Scientist: The target is the Inovirus Gp2 replication protein from Desulfovibrio: MEKYMNRKVITSNEFRGYKINNGENNNLFCHKKTLDHIADTTEYMTSNHSRTLMVRLDIQPDQDSEHTLSSKDMTRVIENVKRQTDSRFKNGKNDPDTHVVWVSERTTPDDKPHYHLAIFVNGNAIQNGYSLKEAFNNEVKKKLKTDKDGLVNFSSSNGKVGKLIERNSPDFEHQVNDAVHAASYLAKTRSKEYNPKGSRVSSCTRIRRK

The starting design is a 74-residue minibinder: MSNKEEKKILIKFLKRMVASGFISKKLMKAFIKLFDKGKYKIIDKLIDKILDMDSYLDKEEEQEYIDVIEEYLQ

What is the site like?

Colleague: It consists of target loops, including Y4 to N6, N26 to F29, and much of T189 to K197. All structures and outcomes here are computed predictions, untested by experiment. The starting design has no reliable placement on the target.

Scientist: The first step combines binder substitutions A19I in helix 1, F22Y in the following loop and D44E in helix 3. What happens?

Colleague: The design ranks higher and becomes the baseline. Now I19 rests against target N27 and L28, Y22 against target F29 and T189, and E44 against target Y4. This step alone cannot apportion the credit.

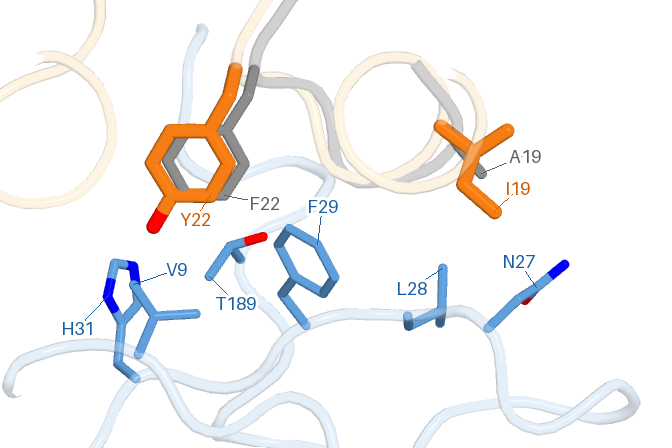
F22Y and A19I are shown with old side chains in gray, new ones in orange, and target residues including N27, L28, F29 and T189 in blue. These views use one predicted model apiece and draw its polar contacts as dashes; the discussion ignores those that don't recur across predictions.

Scientist: What about S20D, in helix 1?

Colleague: It ranks far lower. Serine lies against target F29 and hydrogen bonds to its backbone, while its own backbone bonds to target T189 and R190. With aspartate, the placement becomes uncertain, perhaps because a negative charge is poorly tolerated beside that backbone.

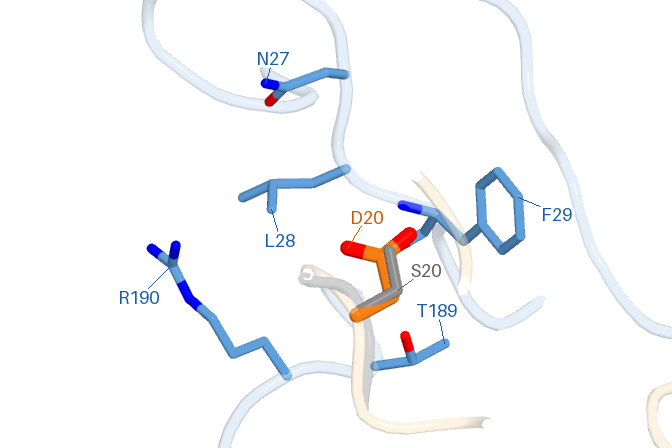
S20D is laid onto the earlier design's pose, near target F29, T189 and R190.

Scientist: And I47Y, in helix 3?

Colleague: That is computed to be strongly unfavorable. I47 sits against target Y4, and the variant has no dependable docking position. The larger aromatic ring may not fit there.

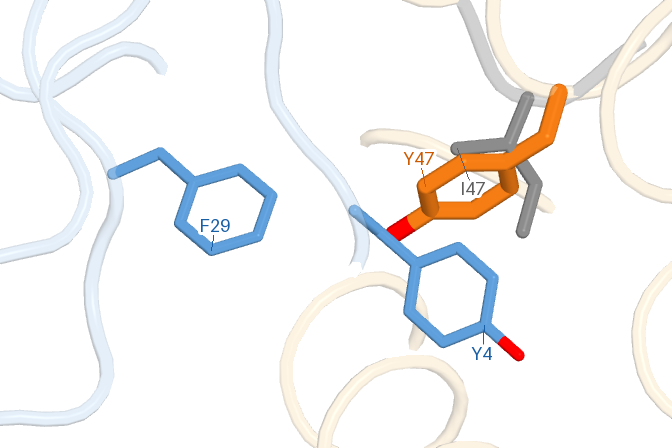
I47Y is overlaid on the earlier design's pose, with target Y4 and F29.

Scientist: How does S20N fare in helix 1?

Colleague: It ranks higher and is kept. Asparagine retains the hydrogen bond to the target backbone at F29, adds one at N27, bonds to T189 and touches L28. Binder R16 gains a bond to the backbone of target N26, while binder I19 leaves target L28. A neutral amide reaches farther than serine and, unlike aspartate, donates hydrogen bonds, which probably suits this backbone.

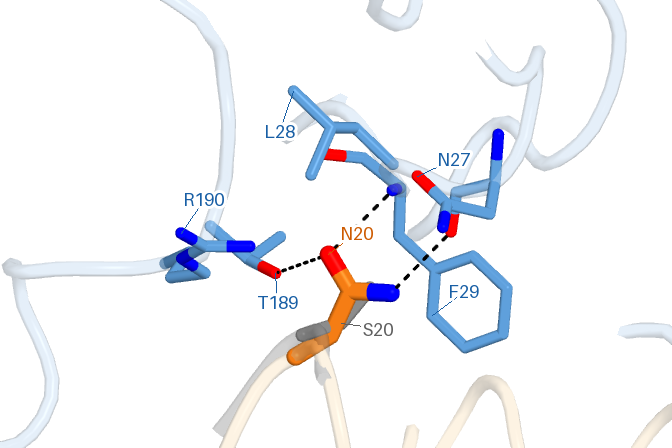
S20N is shown with target N27, L28, F29 and T189.

Scientist: What does Y40F do in helix 3?

Colleague: The ranking is essentially unchanged, so the baseline keeps tyrosine. Neither ring contacts the target consistently. Binder S55 and Y56 lose hydrogen bonds to target K197, and Y56 loses contact with target K192, at no evident cost.

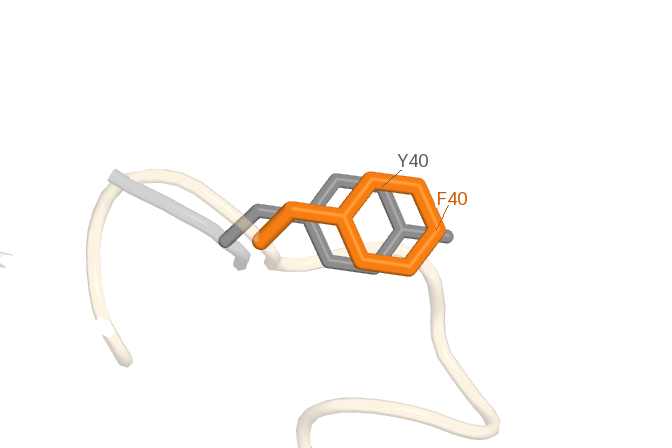
Y40F is shown, with no target residue close enough to draw.

Scientist: And R16Y, in helix 1?

Colleague: It is computed to be unfavorable. Arginine forms a salt bridge with target E2 and hydrogen bonds to the target backbone at T11, N26 and N27. Tyrosine loses these but still lies against N27 and F29, and both it and binder F13 gain contact with target M1. Extra packing apparently cannot replace arginine's polar network.

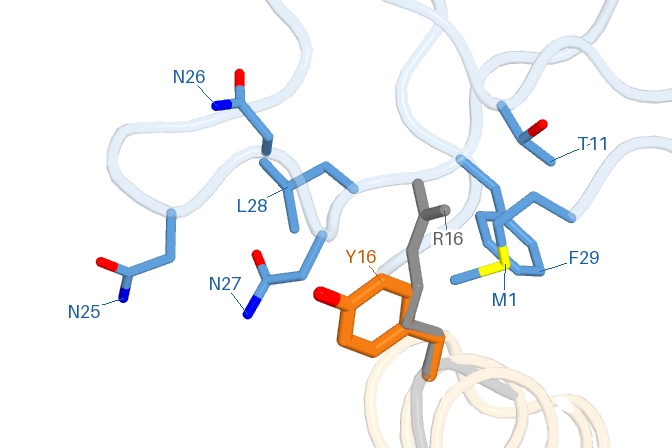
R16Y appears with target M1, T11, N26, N27 and F29.

Scientist: What comes of I43W, in helix 3?

Colleague: The design ranks much lower. Isoleucine only grazes target Y4, yet with tryptophan the binder cannot be placed reliably. The bulky indole might crowd the interface or the binder's own helices.

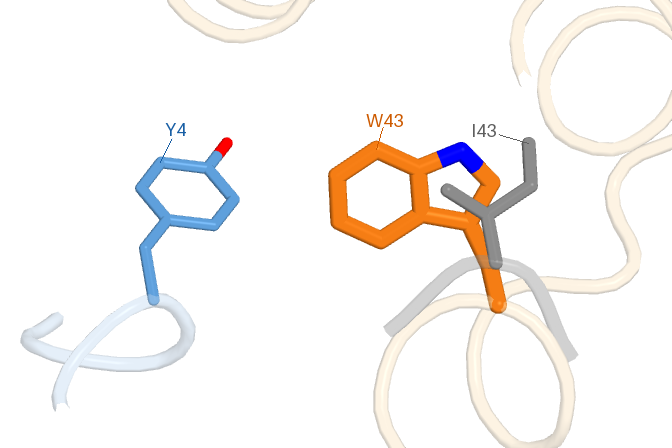
I43W is shown beside target Y4.

Scientist: What about I19A, restoring the original residue in helix 1?

Colleague: It ranks far lower. I19 leans on target N27, and alanine leaves the docking uncertain. This isolates one of the first substitutions: isoleucine matters in this baseline, probably because a methyl group cannot cover the same surface.

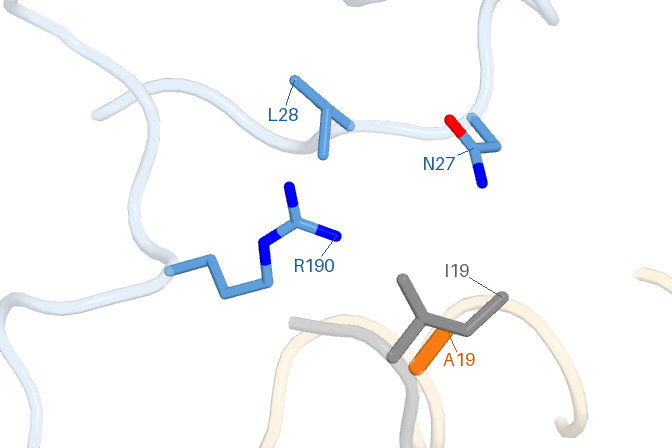
I19A appears with target N27, L28 and R190.

Scientist: How about F13Y, also in helix 1?

Colleague: The prediction is unfavorable. Both rings nestle against target Y4, T11 and F29, and tyrosine adds a hydrogen bond to the Y4 backbone. The contacts don't explain the drop, though burying a hydroxyl may cost more than that bond returns.

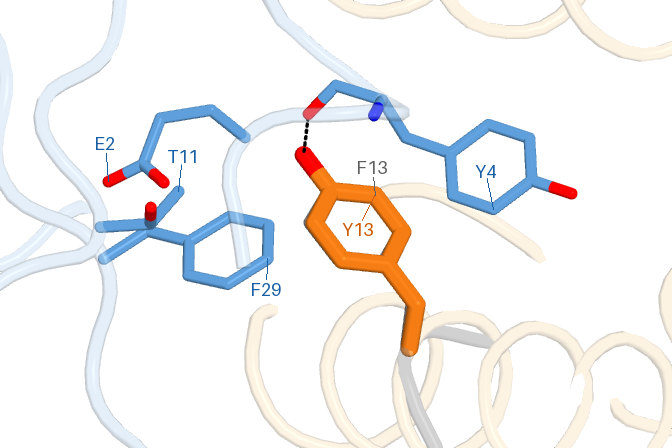
F13Y is shown among target E2, Y4, T11 and F29.

Scientist: And D52P, in helix 3?

Colleague: That ranks far below the baseline. Aspartate hydrogen bonds to target N6, touches target K8 and bonds to it through its own backbone. With proline, no clear binding arrangement emerges. It lacks both the carboxylate and a backbone NH, so it may remove an anchor and distort the helix.

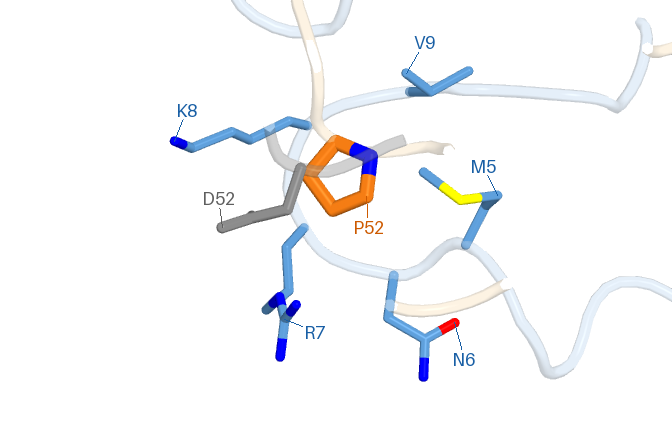
D52P is shown alongside target M5 through V9.

Scientist: Where does L10Y, in helix 1, rank?

Colleague: Lower. Leucine presses against target Y4, whereas the variant's position is uncertain. As at binder position 47, an aliphatic side chain seems to fit beside Y4 better than tyrosine does.

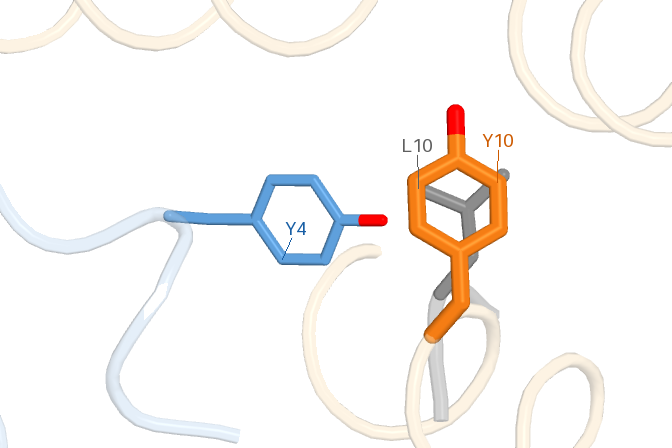
L10Y appears next to target Y4.

Scientist: What happens with M53N, in the loop after helix 3?

Colleague: It is computed to be favorable and joins the baseline. Neither residue has a lasting target contact. Elsewhere, binder Y22 replaces N20 in hydrogen bonding to target T189, binder L51 leaves target V9, and binder D52 loses its backbone bond to target K8. These shifts don't clearly explain the gain.

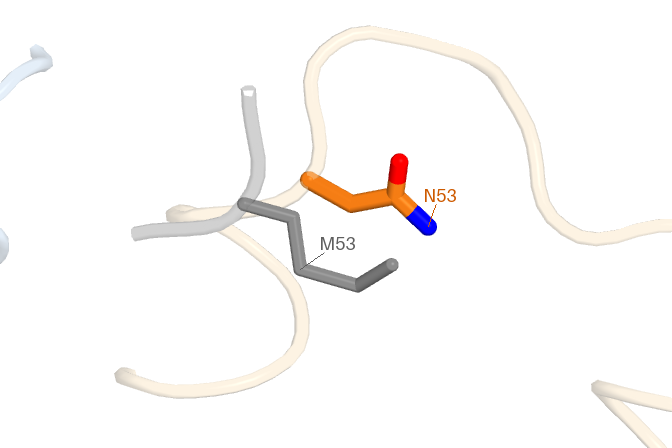
M53N is shown, with no target residue near enough to include.

Scientist: And N20H, in helix 1?

Colleague: This step ranks much lower. Asparagine bonds to the target backbone at N27 and F29 and fits against L28 and F29, while histidine yields no trustworthy placement. Histidine can donate hydrogen bonds too, so its ring's size or geometry is the likelier problem.

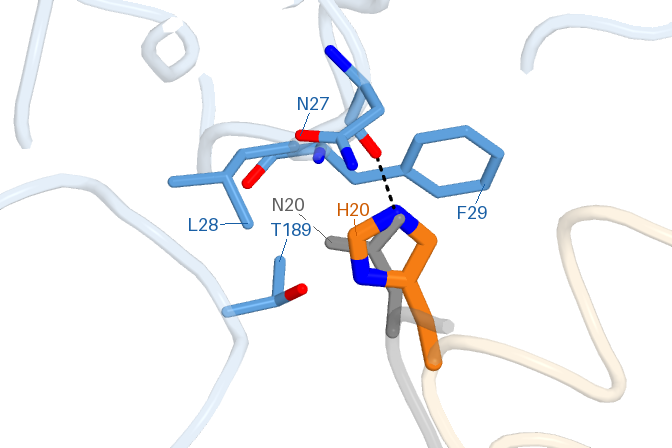
N20H appears with target N27, L28, F29 and T189.

Scientist: What about G21N, in the loop after helix 1?

Colleague: It ranks far higher and is carried forward. Glycine makes no persistent target contact, but asparagine hydrogen bonds to target E193 and Y194 and rests against E193. Binder R16 also gains a bond to the backbone of target L28, and binder D52 recovers its backbone bond to target K8. The added amide plausibly anchors the loop to this polar patch.

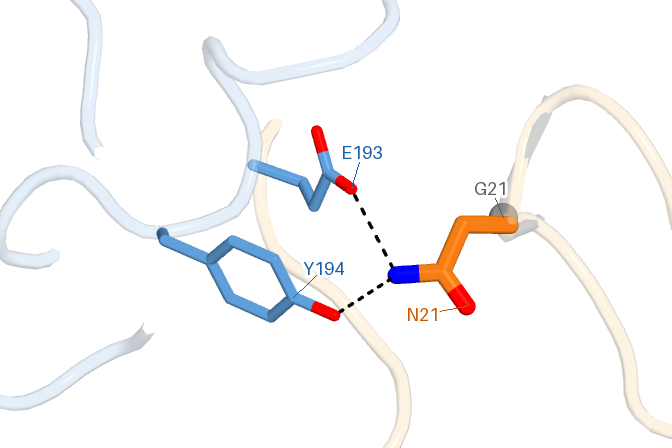
G21N is shown with target E193 and Y194.

Scientist: How does D48N do in helix 3?

Colleague: It ranks lower. Both residues hydrogen bond to target N6 through side chain and backbone, so the contacts offer no explanation. The negative charge may help near this lysine-rich part of the target.

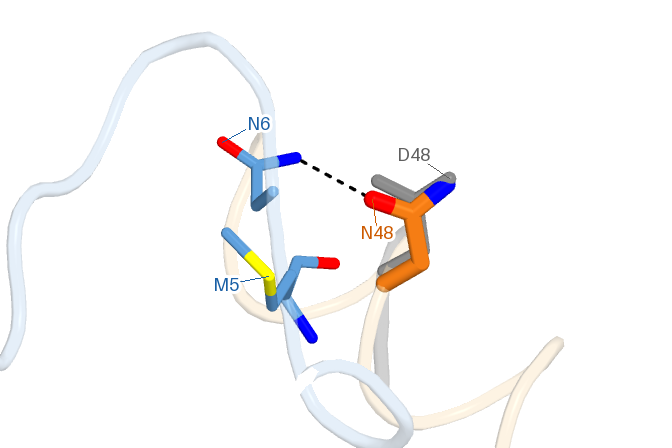
D48N appears beside target M5 and N6.

Scientist: Which design is best overall?

Colleague: The one carrying A19I, S20N, G21N, F22Y, D44E and M53N. It ranks far above the start, and its interface is predicted with confidence.

Its sequence is: MSNKEEKKILIKFLKRMVINNYISKKLMKAFIKLFDKGKYKIIEKLIDKILDNDSYLDKEEEQEYIDVIEEYLQ

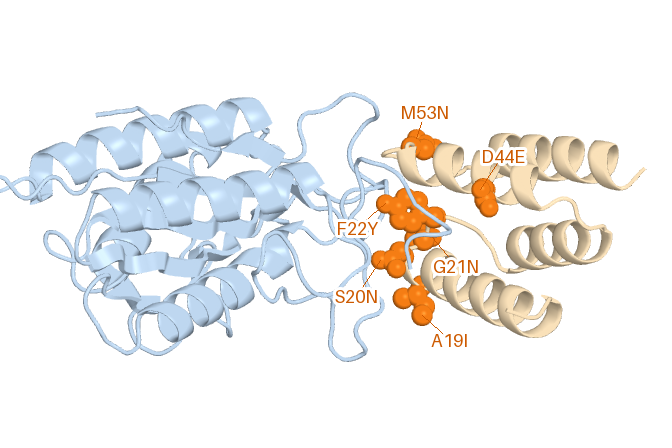
The whole final complex shows the target in pale blue, the binder in pale orange, and side chains that differ from the start as orange spheres.

Scientist: So what does this target want from a binder?

Colleague: The predictions favor closely fitted hydrophobic side chains around target Y4 and F29, supplied by binder L10, F13, M17, I47 and L51, with I19 against target N27. Binder Y22 and E44 add packing, though neither is tested alone.

They also favor hydrogen bond donors facing the target backbone from N26 to F29, namely arginine at binder position 16 and asparagine at 20. Asparagine at 21 reaches target E193 and Y194, which binder Y56 also contacts. Aspartates at 48 and 52 engage target N6, and D52 forms a salt bridge with target K8. Asparagine is preferred to methionine at 53, without steady contact.

They argue against tyrosine at binder positions 10, 13, 16 and 47, tryptophan at 43, alanine at 19, aspartate or histidine at 20, asparagine at 48 and proline at 52.